# Nanobody substitutions at a strand and helix surface of phosphoribosylglycinamide formyltransferase

A protein surface that combines a β-strand, hydrophobic side chains and charged residues poses a mixed chemical problem: a binder must cover the nonpolar parts without leaving buried polar groups unpaired. Here a nanobody faced such a site on phosphoribosylglycinamide formyltransferase from an unclassified Candidatus Omnitrophota bacterium. All structures and outcomes came from computational prediction and evaluation of the interface, not from measurement.

Target sequence: MTKRSPVKLAVFCSGFGSNFQAILDAARRKKISARVALMVCDNPRAPALLRARRHRVPVVLVEPRLFKTRENYERFLGRILKNQEVDAVVLAGFMRIFSPVFIRAFRGRILNVHPSFLPRFKGARAIEDAFRAKAKETGVSVHLVTETVDAGPILLQRKVKILKTDTLKTLTAKIHKVEHQIYPLAIQQFIQRRGKNVKGRH

Starting nanobody: QVQLVESGGGLVQAEGSLRLSCLVSGDSFSRAILGWYRQAPGKQREFVARIYIFNITLYADSVRGRFTISKDNSKKTLYLQMGSLQPEDTAVYYCRLFTGGSYWGQGTQVTVSS

The predicted pose of the binder on its target:
């Protein structure tokens, strides 16, 4: 008998949640063969929490400050994710860098979107750095998370032109639009590769 | 509208036990994250315990092993069973509900005498 349970995603957010919304919309329209099983949030004031409520997505709100160490926080999250049989972690504006504890527990199953054409413009200020460098292009990269920040295997990328008429605001808007387009596509490709690997593994 | 009403506070001797209840009105209870906080006079409000929709619990170190958080979805009631009470547990205890936003009860006084 073939397995009929959909792939379960946990989406991690700290803020506004526009990528979270794009993933929810894609799942609802069956553009990704997965269910958003829960949303994990570290910020009780995150606007993304209202998106989860509207879409009836279970929320795991856990503030890191309740834990003595980052590793204890991550072990608690890992226990919840394993209990809920989460297949993949999708970072969607989650502002924390994981320790090896979490990365190893979910090795090969943590996705992130970065607002540059990696390996260029790594780091938290990627959009601003590309703009200030007067680069003619940047991009959006979806990658697997490894212990090396912004250096994991690339799943999907797309270039974004920076026009002479762009401001930081217009460039940021262009990048977010591309994120909303390619992140669901990359998630779907990831799911399809996992399915092939399970059936074709030797 | 979500309303939270705590009850079960009172005066208890050290090493005694007490059970707090929090009745939640509205339709958010079963999907919410529920918790207890406390505030002693002149102190900041501090975390005590939390229960998630999956019945996974989290406790402050100061109460671990002495307090038990639980809930009854049919009665829409959150509980805090407090054992081995000490004078340092004296505080106003508040229940809190998270469901896209945060809601607080008005609190119930717990006083532990030596």
């Amino acid at each position: 008998m073939t397995k009929r349970s959909p792939v379960k995603l946990a989406v991690f957010c700290s803020g506004f949640g526009s990528n979270f919304q794009a993933i929810l919309d894609a799942a609802r329209r069956k553009k990704i063969s997965a269910r958003v099983a829960l949303m994990v949030c570290d910020n009780p004031r995150a606007p993304a929490l209202l998106r989860a409520r509207r879409h009836r997505v279970p929320v795991v709100l856990v503030e890191p400050r309740l834990f003595k160490t980052r590793e204890n926080y991550e072990r608690f999250l890992g226990r919840i994710l394993k209990n809920q049989e989460v297949d993949a972690v999708v970072l969607a504006g989650f502002m924390r860098i994981f320790s090896p504890v979490f990365i190893r527990a979910f090795r090969g199953r943590i996705l992130n979107v970065h607002p540059s054409f990696l390996p260029r413009f790594k780091g938290a200020r990627a959009i601003e750095d590309a703009f200030r460098a007067k680069a003619k292009e940047t991009g959006v990269s979806v990658h697997l998370v490894t212990e090396t920040v912004d250096a994991g295997p690339i799943l999907l990328q797309r270039k974004v032109k920076i026009l002479k008429t762009d401001t930081l605001k217009t460039l940021t808007a262009k990048i977010h639009k591309v994120e909303h387009q390619i992140y669901p596509l990359a998630i779907q490709q990831f799911i399809q590769r996992r399915g092939k690997n399970v059936k074709g593994r030797h | 509208q979500v309303q939270l009403v705590e009850s079960g506070g009172g005066l208890v001797q050290a090493e005694g036990s007490l059970r707090l209840s929090c009745l939640v009105s509205g339709d958010s209870f079963s999907r919410a994250i529920l918790g207890w906080y406390r505030q002693a006079p002149g102190k900041q409000r501090e975390f005590v315990a939390r229960i998630y929709i999956f019945n996974i619990t989290l406790y402050a170190d100061s109460v671990r092993g002495r307090f038990t958080i639980s809930k009854d979805n049919s009665k829409k009631t959150l509980y805090l069973q407090m054992g081995s009470l000490q004078p340092e547990d004296t505080a106003v205890y508040y229940c809190r509900l998270f469901t896209g936003g945060s809601y607080w009860g008005q609190g119930t006084q717990v006083t532990v005498s030596s």

Numbering is sequential along each chain, without an antibody scheme. The site centered on the target's Val59–Val62 strand, flanked by a helix carrying Phe76 and Ile80 and by Arg53 and Arg56. A script chose the substitutions, all in the nanobody, and each trial was compared with the current lead, initially the starting design.

## Trial 1: I33L, F54L and G100E

Together, I33L, F54L and G100E were predicted to impair binding severely. In the lead, Ile33 of CDR1 lay against target Val59, Val60 and Leu61, Phe54 of CDR2 covered Pro58, Ile80 and Gln84, and Gly100 of CDR3 sat at the rim. The variant could not be placed reliably, and no single substitution could be blamed.

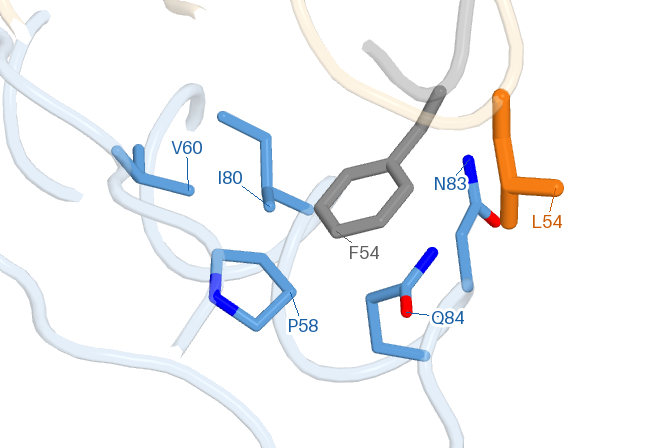
F54L near target Pro58, Ile80 and Gln84, with the old side chain gray, the new one orange and target residues blue. In every panel, a dashed line is a polar contact in that particular model; only those that persist from model to model count as bonds in the text.

## Trial 2: R50K

R50K brought a large predicted loss. Arg50 in CDR2 had formed a salt bridge with target Glu63 and a hydrogen bond to the Leu61 backbone, whereas the lysine variant had no dependable binding mode. Lysine keeps the charge, but probably lacked the reach and multiple donors needed to serve both partners.

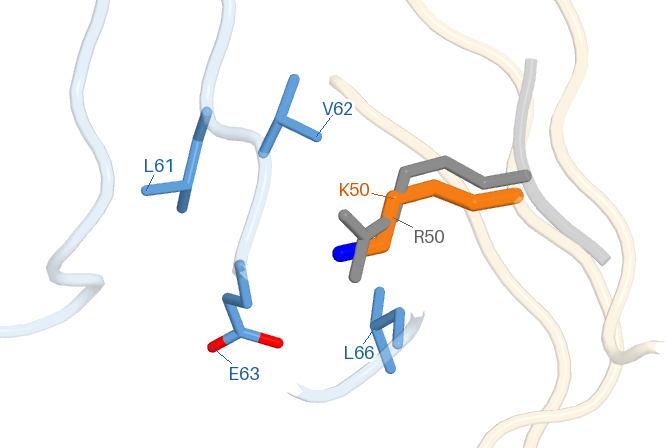
R50K beside target Leu61 and Glu63.

## Trial 3: Y52R, F98L and G100L

Predicted affinity was far lower with Y52R, F98L and G100L. Tyr52 in CDR2 had rested on target Val60, Val62 and Phe76 while hydrogen bonding to the Leu61 backbone, and Phe98 in CDR3 had contacted Leu61. No credible complex emerged. A charge in that nonpolar patch was a plausible cause, although it was not tested alone.

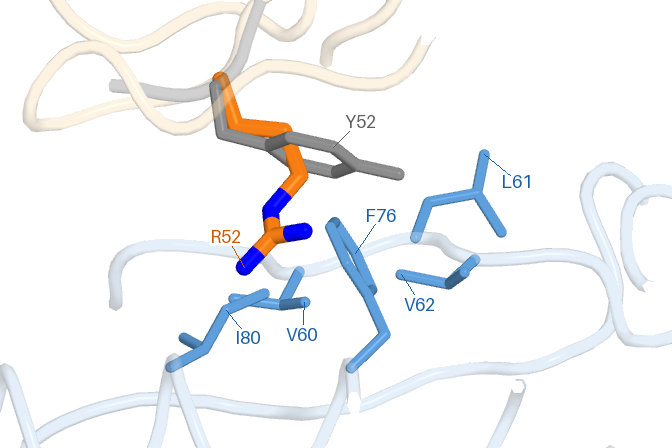
Y52R, overlaid on the lead's pose, near target Val60, Val62 and Phe76.

## Trial 4: F54L, L58I and G100S

The combination of F54L, L58I and G100S was predicted to be highly damaging. It altered two hydrophobic CDR2 contacts, Phe54 with target Pro58, Ile80 and Gln84, and Leu58 with Phe67 and Phe76. The variant's position on the target was uncertain, leaving the individual effects unresolved.

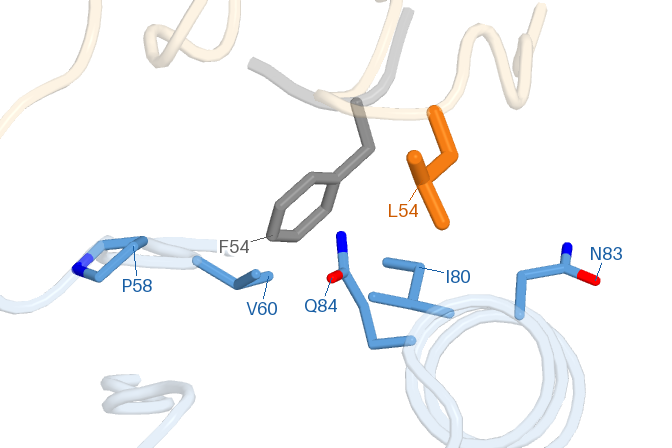
F54L near target Pro58, Ile80 and Gln84.

## Trial 5: L58I

L58I alone was predicted to weaken binding sharply, enough to account for the preceding result. The leucine had fitted against target Phe67 and Phe76, but its isomer yielded no reliable complex. Isoleucine branches closer to the backbone, so shape apparently mattered as well as hydrophobicity.

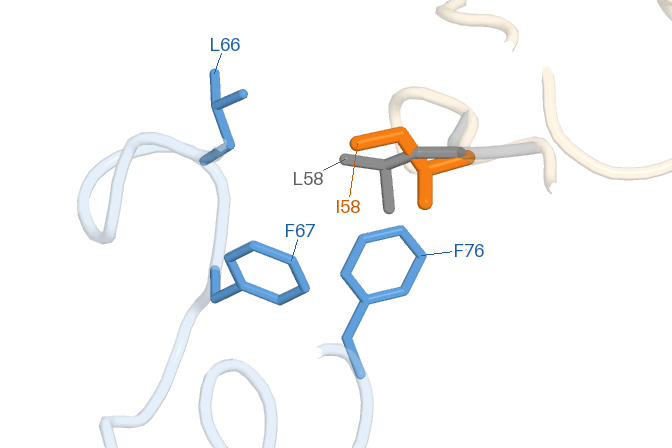
L58I, overlaid on the lead's pose, beside target Phe67 and Phe76.

## Trial 6: Y52E, F54Y and F98G

A large predicted loss followed Y52E, F54Y and F98G. These put a carboxylate where a ring had met target Val60, Val62 and Phe76, added a hydroxyl near Ile80, and removed a side chain from against Leu61. The model did not settle on a complex, possibly because so much nonpolar contact was sacrificed.

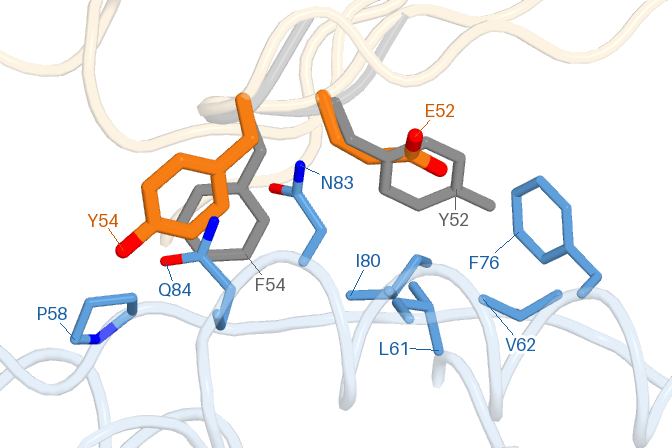
F54Y and Y52E, overlaid on the lead's pose, near target Pro58, Val62, Phe76 and Ile80.

## Trial 7: T57L

T57L was predicted to impair binding greatly. Thr57 in CDR2 had only grazed target Phe76 and Arg79, yet the variant lacked a trustworthy binding mode. The contacts did not explain this result.

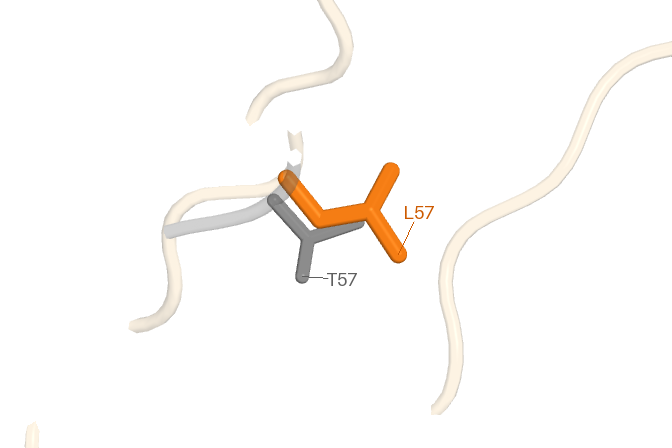
T57L, with no target residue close enough to be drawn.

## Trial 8: T99V

T99V was predicted to improve binding and became the current lead. Both residues at this CDR3 position hydrogen bonded to target Arg53 through their backbone, so the contacts offered no explanation. Replacing a hydroxyl with a methyl may have lowered the cost of shedding water.

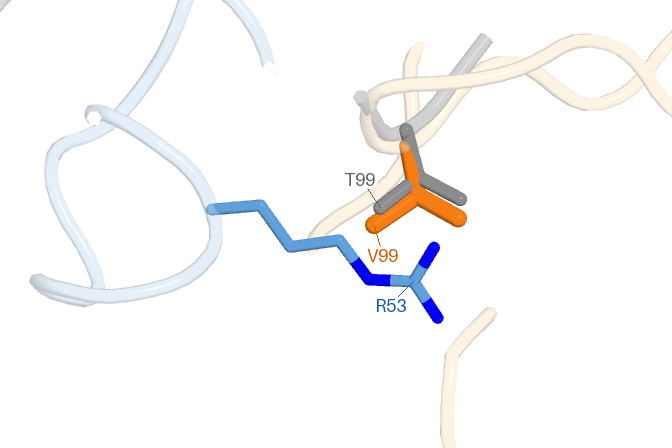
T99V beside target Arg53.

## Trial 9: I56L, L58Y and Y103A

With I56L, L58Y and Y103A, predicted affinity fell far below that of the new lead. Ile56 in CDR2 had contacted target Phe76, Ile80 and Asn83, Leu58 had met Phe67 and Phe76, and Tyr103 in CDR3 had brushed Arg53. No convincing complex formed. Reshaping both residues around Phe76 may have spoiled their fit, but neither change was isolated.

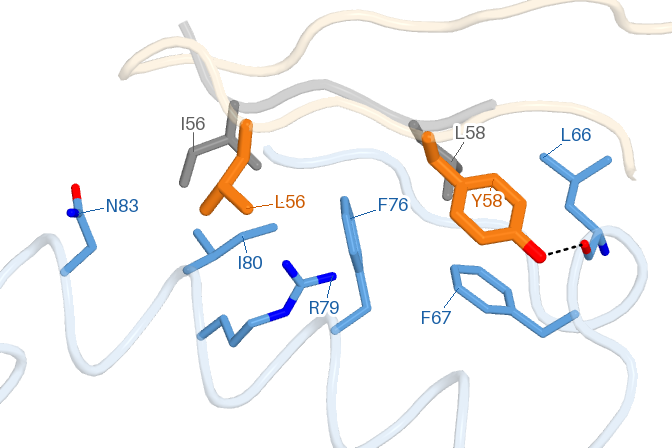
I56L and L58Y near target Phe67, Phe76, Ile80 and Asn83.

## Trial 10: Y52F

Y52F produced a large predicted loss. The ring stayed on target Val60, Val62 and Phe76, but the hydrogen bond to the Leu61 backbone disappeared with the hydroxyl, perhaps leaving that backbone short of a partner. Nanobody Ile56 also lost contact with Asn83. New contacts from Leu58 to target Leu66 and from Phe98 to Pro44 did not compensate.

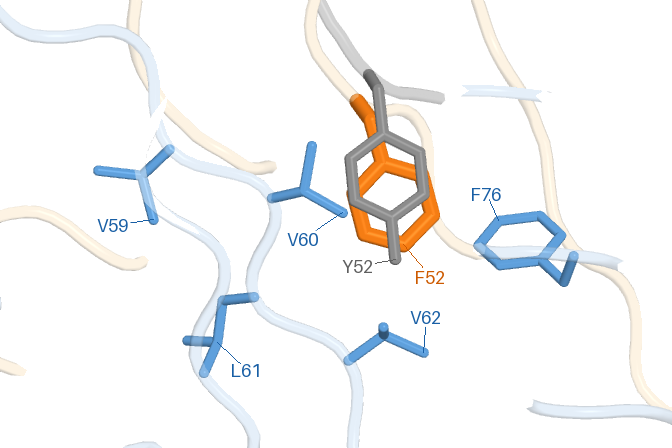
Y52F against target Val60, Leu61, Val62 and Phe76.

## Trial 11: V99W

V99W gave a predicted gain and was carried forward. Trp99 kept the backbone hydrogen bond to target Arg53 and added side-chain packing against Arg53 and Arg56. A broad indole can lie against an arginine's aliphatic stem or guanidinium group, which probably made it suit this cationic flank.

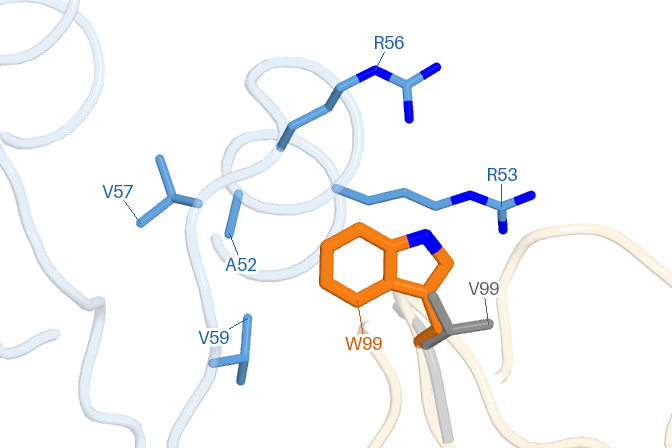
V99W beside target Arg53 and Arg56.

## Trial 12: Y52F

Repeated on the Trp99 lead, Y52F was again predicted to be highly damaging. The ring kept its packing but lost the hydrogen bond to target Leu61. Nanobody Leu58 gained Leu66, while Ile56 lost Asn83 and Phe98 lost Leu49. The added CDR3 packing evidently did not offset the change.

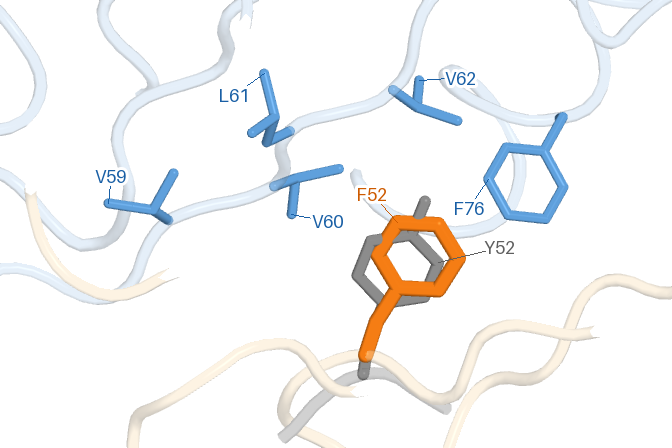
Y52F near target Val60, Leu61, Val62 and Phe76.

## Trial 13: Y52W

Predicted affinity was also much lower with Y52W. Tryptophan retained the hydrogen bond to the target's Leu61 backbone and extended the packing to Leu61, so that bond was not sufficient. The surrounding contacts shifted as in the preceding trial, suggesting that the larger ring disturbed how the nanobody sat.

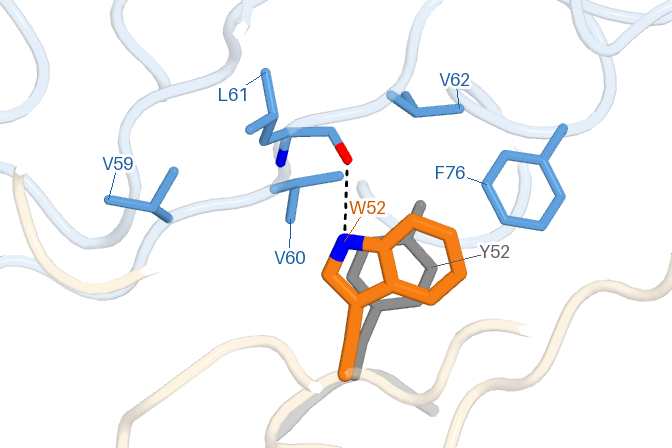
Y52W against target Val60, Leu61, Val62 and Phe76.

## Trial 14: Y103F

Y103F was predicted to be tolerated, with no clear change, and was not adopted. Tyr103 hydrogen bonded to target Arg53 in this lead, whereas phenylalanine made no persistent contact. The bond apparently contributed little, as is common where water competes at an interface rim.

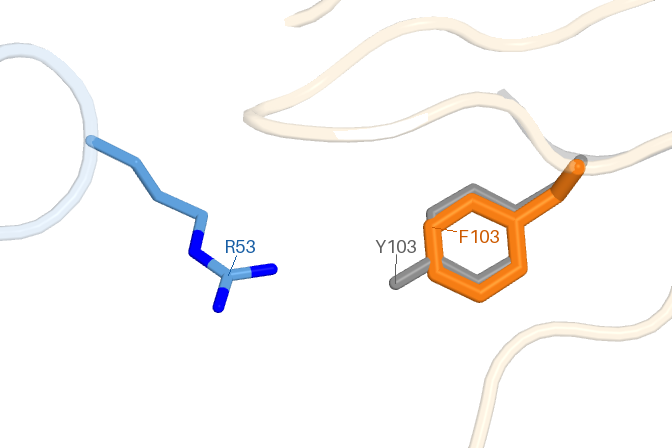
Y103F near target Arg53.

## Trial 15: Y52A, F54Y and W99Y

Y52A, F54Y and W99Y were jointly predicted to impair binding severely. They removed the ring from target Val60, Val62 and Phe76, added a hydroxyl near Ile80 and Gln84, and shrank the aromatic group against Arg53 and Arg56. The variant could not be positioned reliably. A cavity at position 52 was one possible cause.

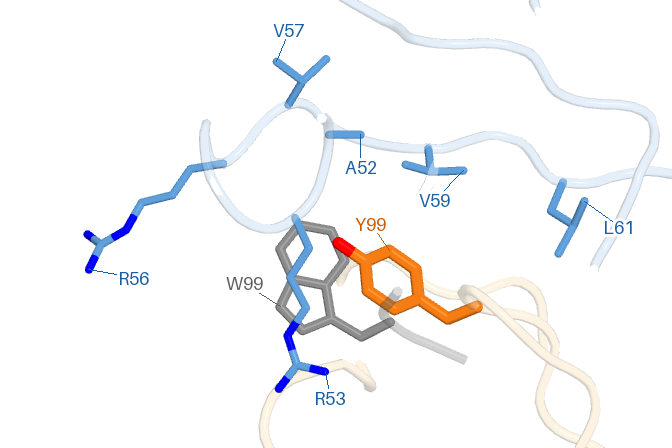
W99Y near target Arg53 and Arg56.

## Trial 16: I33T, Y52F and F54G

The combination of I33T, Y52F and F54G brought a large predicted gain and became the current lead. Where Ile33 had only packed against the strand, Thr33 hydrogen bonded to the backbone of target Val59 and Leu61. Phe52 lost its bond to Leu61 but extended its packing to Ile80, which Phe54 had covered. Gly54 only skimmed Asn83 and Gln84.

CDR1 engaged further: Asp27 formed a salt bridge with target Arg56, and Arg31 gained packing on Pro58 and a backbone-to-backbone hydrogen bond with Val59. Nanobody Phe98 lost contact with Leu49.

Y52F had twice been predicted to be damaging alone, so its effect apparently depended on its neighbors. Thr33 may have taken over the pairing of the strand's backbone while Gly54 made room, but the gain could be assigned only to the set.

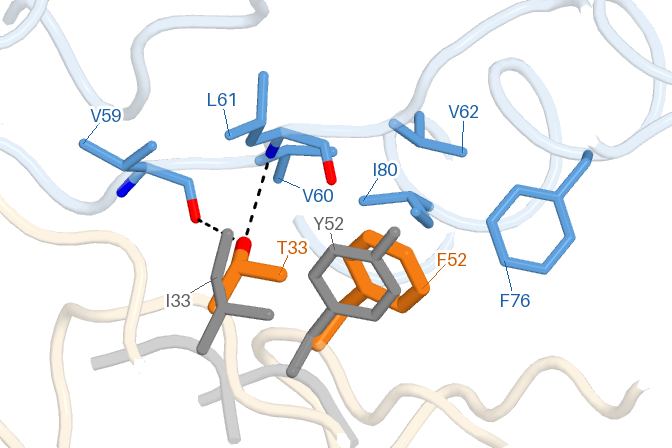
Y52F and I33T beside target Val59, Val60, Leu61, Val62, Phe76 and Ile80.

## Trial 17: T57Q

T57Q left predicted affinity essentially unchanged and was not kept. Both residues made only marginal contact with target Phe76. Glutamine may have suited this peripheral position better than leucine because it is polar, although the two were tested on different leads.

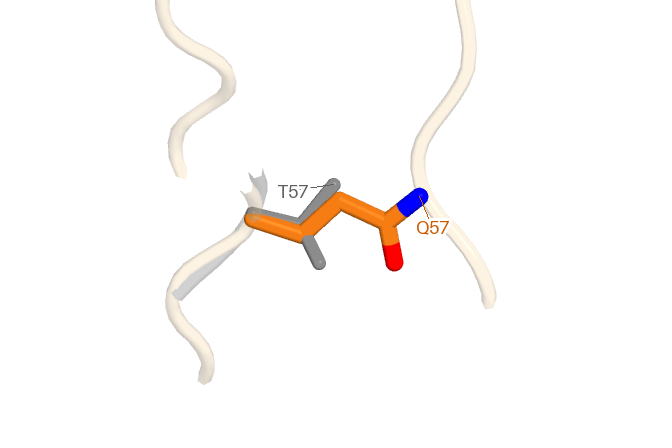
T57Q, with no target residue near enough to be shown.

## Trial 18: G54N

G54N was predicted to be neutral, and the lead retained glycine. Asn54 added a hydrogen bond to target Asn83, which glycine had scarcely reached. That bond may simply have replaced an equivalent one with water.

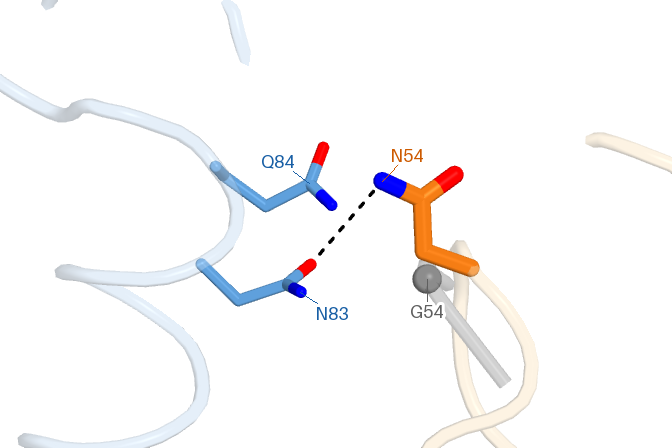
G54N near target Asn83 and Gln84.

## The final design and the target's preferences

The best design came from trial 16 and carried I33T, Y52F, F54G and, by way of valine, T99W. Its interface was modelled with confidence, and its predicted affinity was far higher than at the start.

Final nanobody: QVQLVESGGGLVQAEGSLRLSCLVSGDSFSRATLGWYRQAPGKQREFVARIFIGNITLYADSVRGRFTISKDNSKKTLYLQMGSLQPEDTAVYYCRLFWGGSYWGQGTQVTVSS

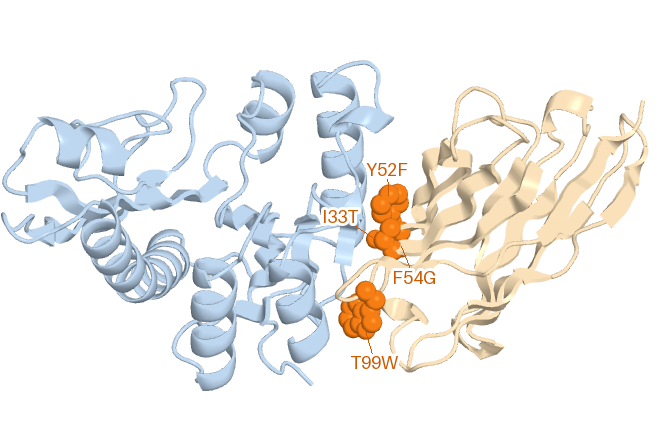
The final complex, with the target pale blue, the nanobody pale orange and the side chains that differ from the start as orange spheres.

The predictions favored polar partners for the backbone of the target's Val59–Val62 strand, supplied by nanobody Arg31, Thr33 and Arg50. Around target Phe76 they favored closely fitted hydrophobic side chains, namely Phe52, Ile56 and Leu58. Phenylalanine at position 52 was favored only alongside Thr33 and Gly54, and tyrosine was otherwise preferred. On the arginine flank, a large aromatic residue at position 99 was advantageous, with Asp27 pairing with target Arg56. Salt bridges from nanobody Arg50 to Glu63 and from Asp61 to Lys68 completed the interface.

The models argued against lysine at nanobody position 50, isoleucine at 58, leucine at 57 and tryptophan at 52, and less conclusively against charged or very small residues at 52. Peripheral hydrogen bonds from positions 54 and 103 made little predicted difference.